Designing a minibinder for a CENP-V/GFA domain protein

How can a small helical binder cover a surface where nonpolar side chains lie among threonine hydroxyls and exposed backbone groups? Burying the nonpolar parts is generally favorable, but polar groups that lose their water need new partners. This is the problem posed by a site on a CENP-V/GFA domain-containing protein from Sphingomonadales. All structures and outcomes here are computed from models of the interface, not measured.

Target sequence: MTTEHKEGGCLCGKVRYSVAWPPLTIVTCACANCQRHSGGAVSVIAVSKREDLDLRGDLRSYTDKGHTGGDVYREFCPNCGSAVITDTPTARANEIIFIKAGTLDETRDLEPSAHCWTGEGQKWMVYPEGAPTMIQQEDF

Starting binder: GKLMKKVMRMMKRFKKDGKVSEEKDEKMMKRAMKMIKKDKKESEELKARVIRMVIIFFISNYMKV

Here is the predicted structure of the unmutated complex.
């Protein structure tokens, strides 16, 4: 069997990657920090095995804090500013990594499996049917 | 399936514990993933679905962007 790969990178092209496809899952995140970091209504995240990602070029990291106070490493191209990777100690411990899927060369066929943090999302947003919407912060 | 219910019960108990830290998050996810990998009763397709649910649960409750 042949493993499919998809290619992506930052806006200026100084950071490029190849990632085995499909990822473990694809989600959207509408939390306020995702809105700030993306400059948009959501961040689309491909969750991949760390070993499946081959990335070349230099990313700079901004260390942010997550909901539990743990570190969130937001990695971006220092030349063009494209957000490419989010990483955390929990992701490292479980050998996964978060790819900002908007940096893929082809994005039109992305199908998120869930929409997370929608309770913080912009009120005009309407999510496609067929994937669960996770409001968050009360019950799971 | 039975695996999904078992894993989800474990994750819900963890959330209701009230003490949440990055170290506990790491341990909990590892435990869930190990339980799924060790399971011999369910198909690989079902295991992949359970892994997906664990990841989504984790993002929805603990990932802050």
């Amino acid at each position: 069997m042949t493993t499919e790969h998809k290619e992506g990178g930052c806006l200026c092209g100084k950071v490029r990657y190849s990632v085995a496809w499909p990822p473990l899952t694809i989600v959207t995140c509408a939390c306020a920090n995702c809105q700030r970091h993306s400059g948009g209504a959501v961040s689309v995240i491909a969750v991949s095995k760390r070993e499946d990602l081959d990335l070349r070029g230099d990313l700079r990291s901004y260390t942010d804090k997550g909901h539990t106070g743990g570190d969130v490493y937001r990695e971006f191209c220092p030349n063009c500013g494209s957000a490419v990777i989010t990483d955390t100690p929990t992701a490292r411990a479980n050998e996964i990594i978060f790819i900002k899927a908007g940096t893929l060369d082809e994005t039109r066929d992305l199908e998120p499996s869930a929409h997370c943090w929608t309770g913080e999302g912009q009120k005009w947003m309407v999510y496609p049917e067929g994937a669960p919407t996770m409001i968050q912060q009360e019950d799971f | 399936g039975k695996l999904m219910k078992k894993v989800m019960r474990m994750m819900k108990r963890f959330k209701k514990d009230g003490k949440v830290s990055e170290e506990k998050d790491e341990k909990m996810m590892k435990r869930a993933m190990k339980m799924i990998k060790k399971d011999k009763k369910e198909s690989e397709e079902l295991k992949a679905r359970v892994i997906r649910m664990v990841i989504i649960f984790f993002i929805s409750n603990y990932m802050k962007v």

Each variant carries mutations in the binder and is compared with the baseline, the best design so far.

Q: What does Ser60Ala do in the binder's third helix?

A: Predicted affinity is essentially unchanged. Serine rests against target Met134, whereas alanine meets Cys116 and makes a backbone hydrogen bond to Trp117. Binder Lys30 loses its backbone bond to target Asn94, so gains and losses may cancel.

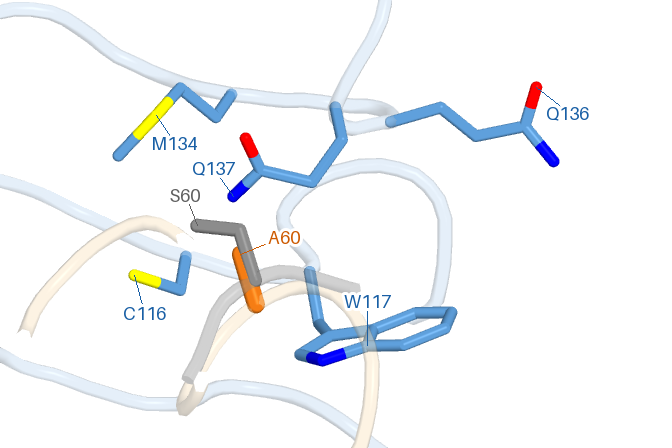
Ser60Ala, with the old side chain gray, the new one orange, and target residues including Cys116, Trp117 and Met134 blue. Only one of the repeated predictions is pictured each time, with dashes for its possible hydrogen bonds; the text goes by what most predictions agree on, which may be fewer bonds.

Q: How does Ile56Met, one turn earlier, fare?

A: It is predicted to bind more weakly. Isoleucine touches target Val27, Ala114 and Met134, and methionine gives up Met134. The branched, less flexible side chain may fit this nonpolar patch better.

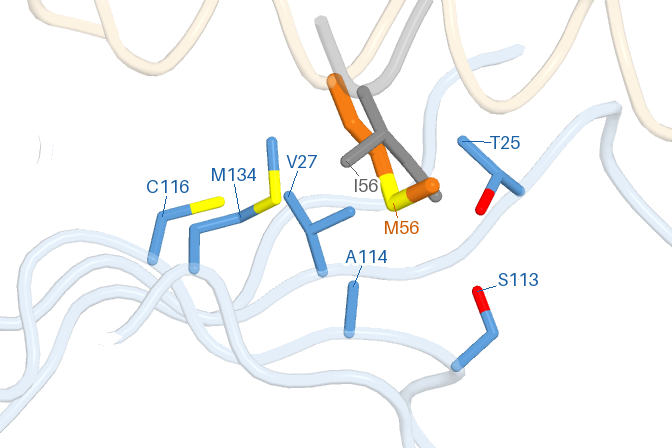
Ile56Met beside target Val27, Ala114 and Met134.

Q: What follows from Asn61Thr in the same helix?

A: The prediction hardly moves. Asparagine only grazes target His67, Trp117 and Gln136, and threonine grazes just His67 and Trp117, so little seems to be at stake.

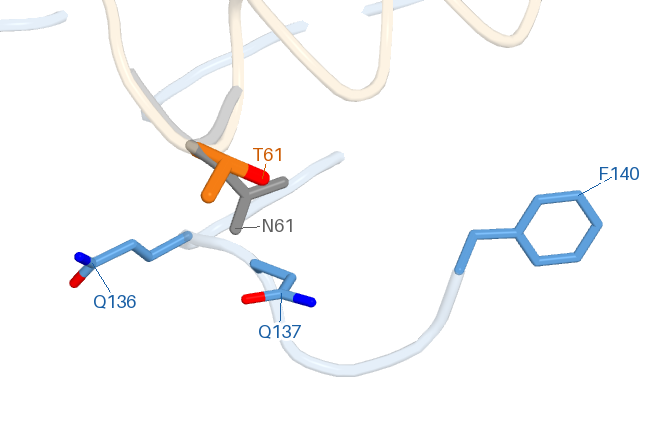
Asn61Thr with target Gln136, Gln137 and Phe140.

Q: Phe58Tyr adds a hydroxyl to the third helix. What happens?

A: Predicted affinity stays about the same. Phenylalanine has no lasting target contact, while tyrosine hydrogen-bonds to Thr88 and lies against Thr90 and Phe98. Binder Glu26 meanwhile leaves target Pro89. New contacts need not bring a net gain.

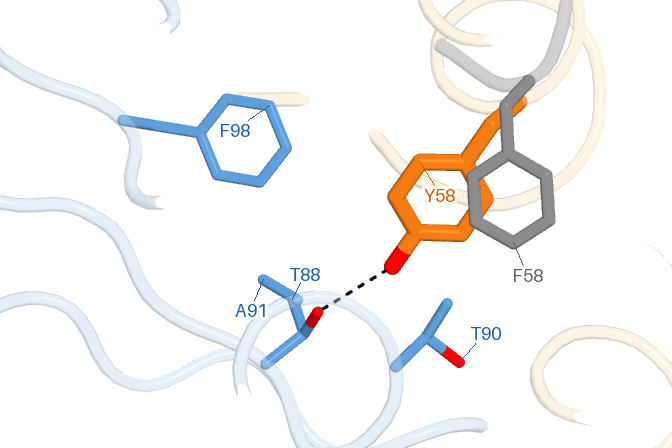
Phe58Tyr near target Thr88, Thr90 and Phe98.

Q: How does Val20Pro/Arg49Lys, in a loop and the third helix, compare?

A: It comes out level in the prediction. Proline touches target Thr68 as valine does, and neither residue at position 49 holds a target contact. A new hydrogen bond from binder Lys15 to the backbone of target Gln137 brings no evident benefit.

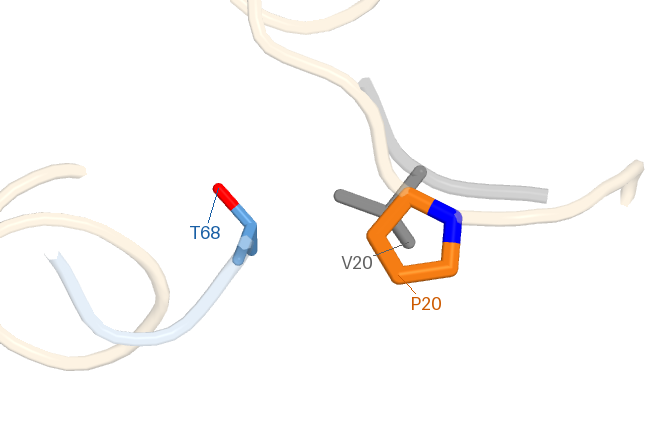
Val20Pro next to target Thr68.

Q: What is the effect of Arg52Val in the third helix?

A: Predicted affinity decreases. Both side chains touch target Thr25, though the longer arginine may cover it better. Binder Lys30 loses its bond to target Asn94, but that also happens harmlessly with Ser60Ala, so the contacts leave the cause unclear.

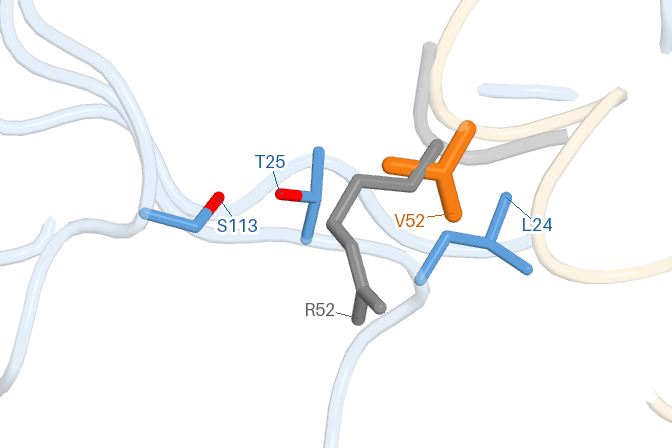
Arg52Val with target Leu24, Thr25 and Ser113.

Q: Ser60Ala/Val65Ile alters the third helix and the binder's C-terminal residue. What results?

A: Binding is expected to be much the same. Ala60 keeps target Met134 and adds Cys116. Val65 makes only a backbone hydrogen bond to target Arg74, while Ile65 also bonds to Thr86 and Lys100 and nestles against Ile45, Thr86 and Phe98. Why this brings no advantage is unclear.

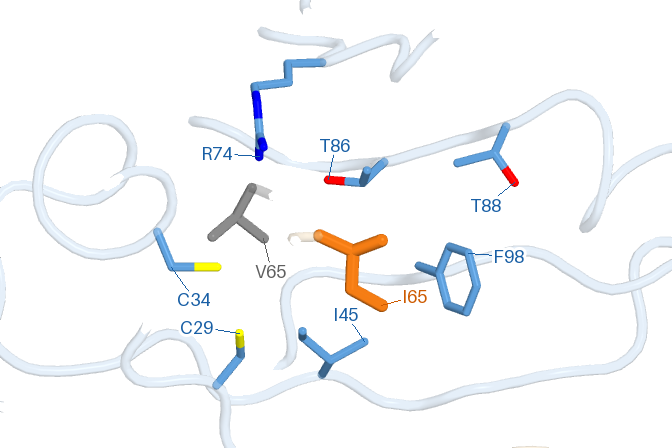
Val65Ile among target Ile45, Arg74, Thr86 and Phe98.

Q: What about Phe58Met, which swaps a ring for a flexible chain?

A: No clear change in affinity is predicted. Methionine brushes target Thr90, where phenylalanine has no stable partner. Contacts elsewhere with target Val27, Pro89 and Asn94 lapse without apparent cost.

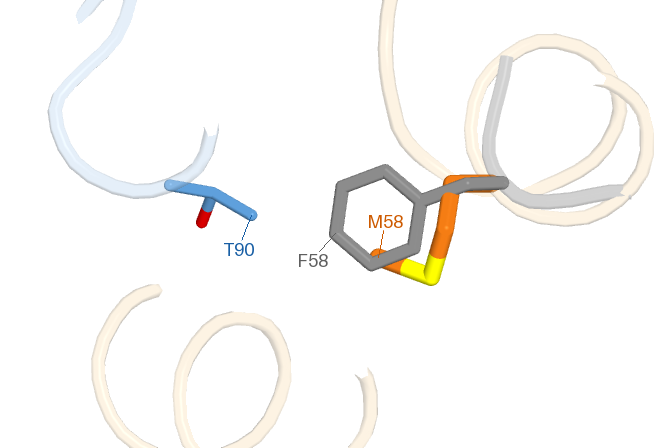
Phe58Met near target Thr90.

Q: How does Lys38Glu/Val65Ile, in the second helix and the tail, perform?

A: It roughly ties with the baseline in the prediction. Binder position 38 makes no lasting contact with either charge. Ile65 loses valine's backbone bond to target Arg74 and this time finds no stable partner, suggesting that the tail's modelled placement varies.

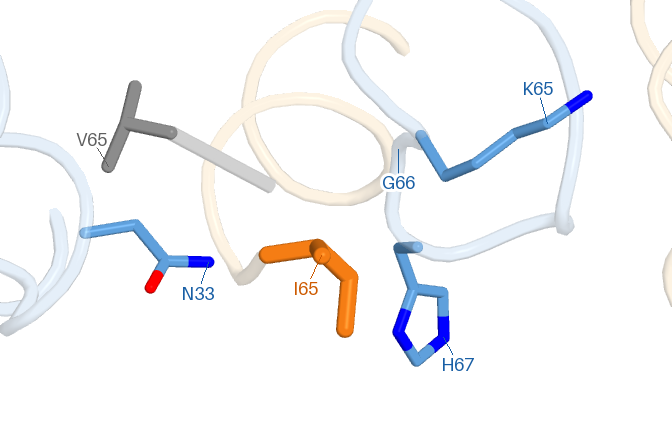
Val65Ile, with the old binder laid onto the new pose, near target Asn33, Gly66 and His67.

Q: What does Asp25Val do in the second helix?

A: It is predicted to bind far more tightly and becomes the baseline. Both side chains merely skim target Thr68 and Thr90. Binder Glu22 gains a hydrogen bond to Thr68 but leaves Pro89, while binder Met8 and Val20 lose their packing against target Phe140 and Thr68, respectively. These shifts hardly explain so large a gain. Plausibly, aspartate is partly shut off from water without a good partner, a cost that valine avoids.

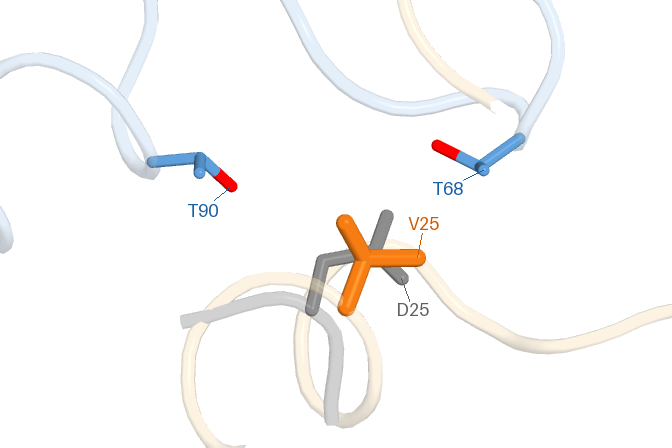
Asp25Val beside target Thr68 and Thr90.

Q: Where does Lys30Leu/Met63His, in the second helix and the tail, land?

A: It comes out behind in the prediction. Leu30 touches target Ala93 and Asn94 but lacks lysine's backbone bond to Asn94. In this baseline, binder Met63 lies against target Thr90 and Phe98; histidine trades Phe98 for Thr88 and keeps the backbone bond to Trp117. Losing nonpolar packing may hurt, but either mutation could be responsible.

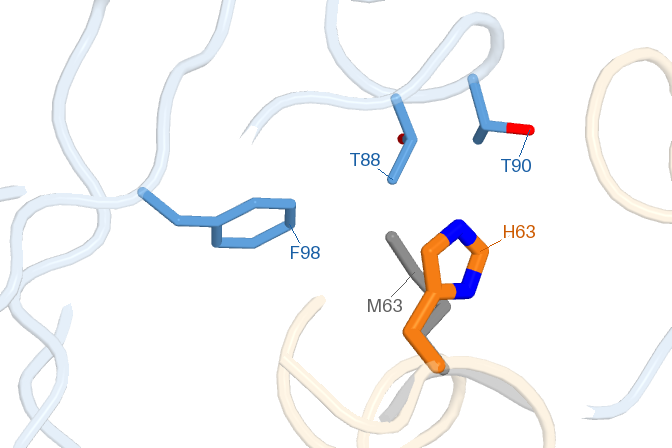
Met63His with target Thr88, Thr90 and Phe98.

Q: What comes of Glu22Gln/Met29Phe, both in the second helix?

A: Predicted affinity is lower. Gln22 preserves glutamate's hydrogen bonds to target Thr68 and Thr90, and Phe29 adds target Ile96 to methionine's contacts. Binder Glu26 gains a bond to Thr90, but contacts elsewhere with target Ala93, Asn94 and Phe98 are lost. The bulky ring may displace its neighbors, though the lost charge could also matter.

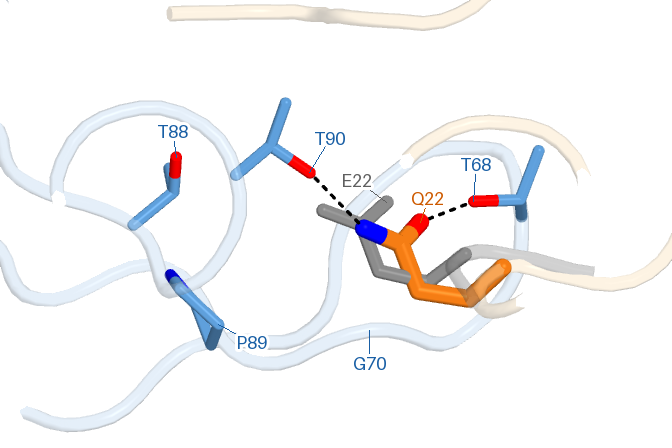
Glu22Gln near target Thr68, Gly70 and Thr90.

Q: How does the loop mutation Val20Ala fare?

A: Predicted affinity holds steady. Either side chain only brushes target Thr68, and a new contact between binder Lys12 and target Phe140 makes no evident difference.

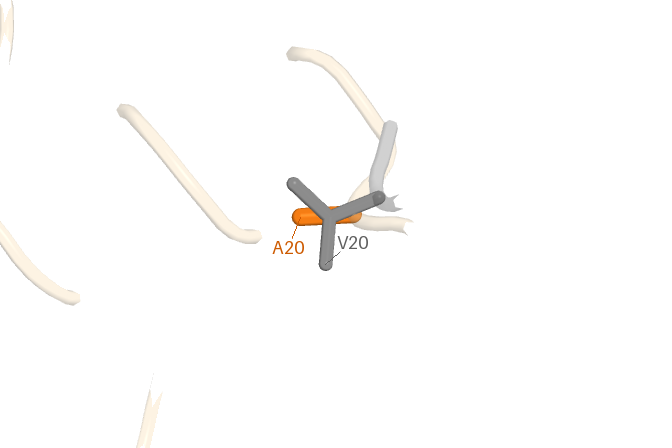
Val20Ala, with no target residue close enough to be drawn.

Q: Glu22Ile/Val25Glu moves a negative charge along the second helix. What happens?

A: The variant is expected to be a weaker binder. Ile22 still touches target Gly70, while the hydrogen bonds to Thr68 and Thr90 pass to binder Glu25. Added packing against target Thr86, Pro89 and Met134 does not compensate. This fits a penalty for a carboxylate at binder position 25, although losing Glu22 may contribute.

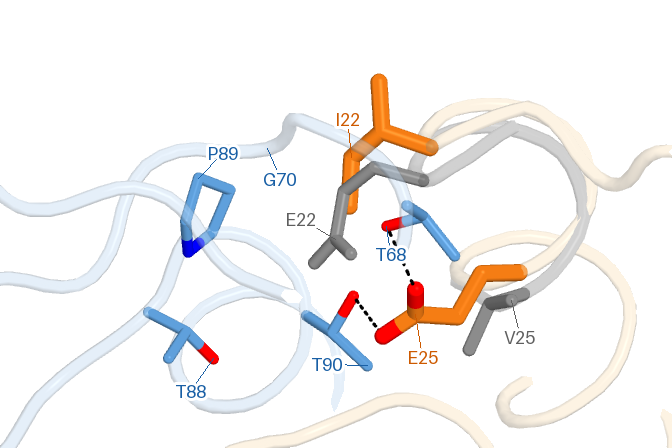
Glu22Ile/Val25Glu beside target Thr68, Gly70 and Thr90.

Q: What is the outcome of Val20Pro/Val65Leu, in the loop and the tail?

A: Predicted affinity increases, and both mutations enter the baseline. Pro20, like valine, only grazes target Thr68. Leu65 keeps the contacts Val65 has by now, with target Ile45 and Phe98 and through backbone bonds to Arg74, Thr86 and Lys100, and adds packing against Thr86. Binder Met63 leaves Phe98. Leucine's shape may suit this patch better than that of valine or isoleucine, but no variant tests it alone.

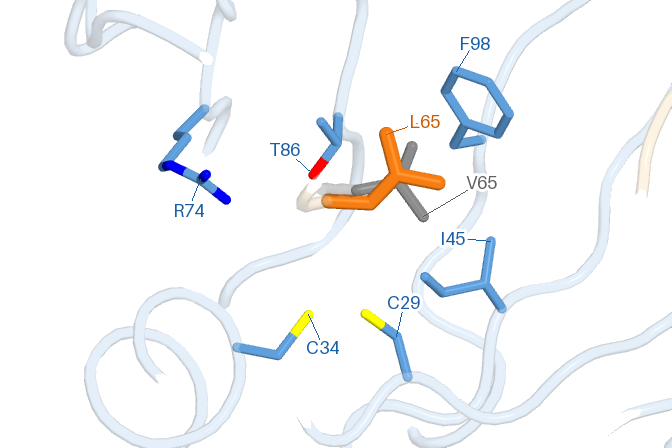
Val65Leu among target Ile45, Arg74, Thr86 and Phe98.

Q: How does Met29Thr/Lys64Tyr, in the second helix and the tail, compare?

A: It is predicted to bind far more weakly. Binder Lys64 forms a salt bridge with target Glu120 and a backbone bond to Arg74. Tyrosine loses both, despite hydrogen-bonding to His67 and reaching Asn33 and Gly66. Binder Thr29 keeps target Asn94 and adds Thr90, while binder Ser60 and Leu65 lose packing. The broken charge pair is a plausible cause, but the mutations are not tested separately.

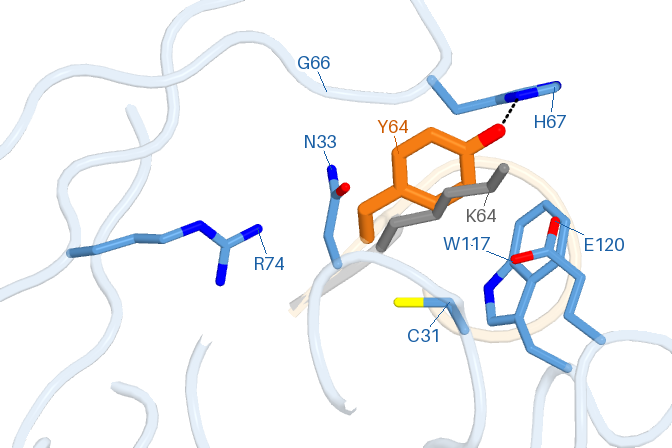
Lys64Tyr with target His67, Arg74, Trp117 and Glu120.

Q: What does Val25Asp/Leu65Val do?

A: It falls far behind in the prediction. Val65 retains all of leucine's partners. Asp25 only skims target Thr68 and Thr90, yet binder Glu22 loses its hydrogen bonds to both. Together with the result for Asp25Val alone, this suggests that aspartate is poorly tolerated beside these threonines, though the shorter tail residue may add to the loss.

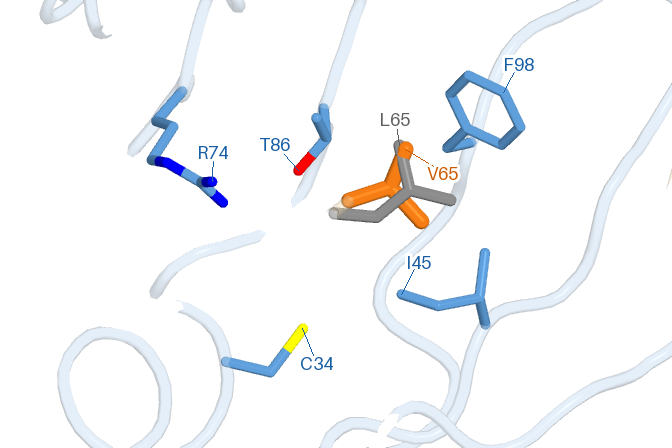
Leu65Val near target Ile45, Arg74, Thr86 and Phe98.

The best design overall carries Val20Pro/Asp25Val/Val65Leu. It is predicted to bind far more tightly than the starting binder, and its interface is modelled with confidence.

Final binder: GKLMKKVMRMMKRFKKDGKPSEEKVEKMMKRAMKMIKKDKKESEELKARVIRMVIIFFISNYMKL

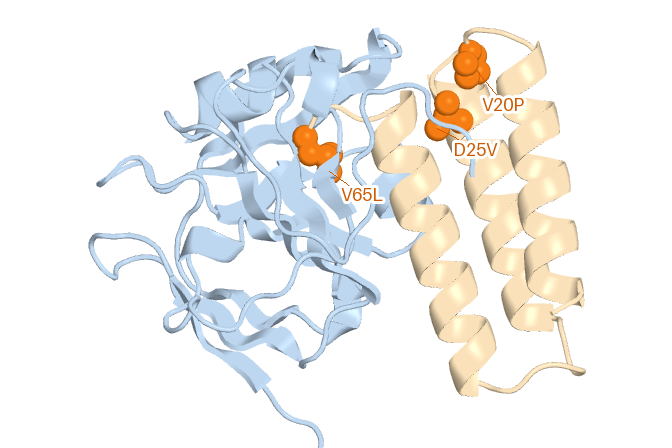
The final complex, with the target pale blue, the binder pale orange, and the side chains of Val20Pro/Asp25Val/Val65Leu as orange spheres.

The predictions favor, most clearly, a small nonpolar residue such as valine at binder position 25, beside a Glu22 that hydrogen-bonds to target Thr68 and Thr90. In the third helix, Ile55, Ile56 and Ile59 cover nonpolar target residues including Val47, Met134 and Phe98, although only Ile56 is tested by mutation. The favored tail makes backbone hydrogen bonds, pairs a positive Lys64 with target Glu120, and sets an aliphatic Leu65 against target Ile45, Thr86 and Phe98. Binder positions 20, 58, 60 and 61 tolerate the mutations tried.

The predictions disfavor an acidic residue at binder position 25, methionine at 56 and valine at 52, along with the pairs Lys30Leu/Met63His, Glu22Gln/Met29Phe and especially Met29Thr/Lys64Tyr.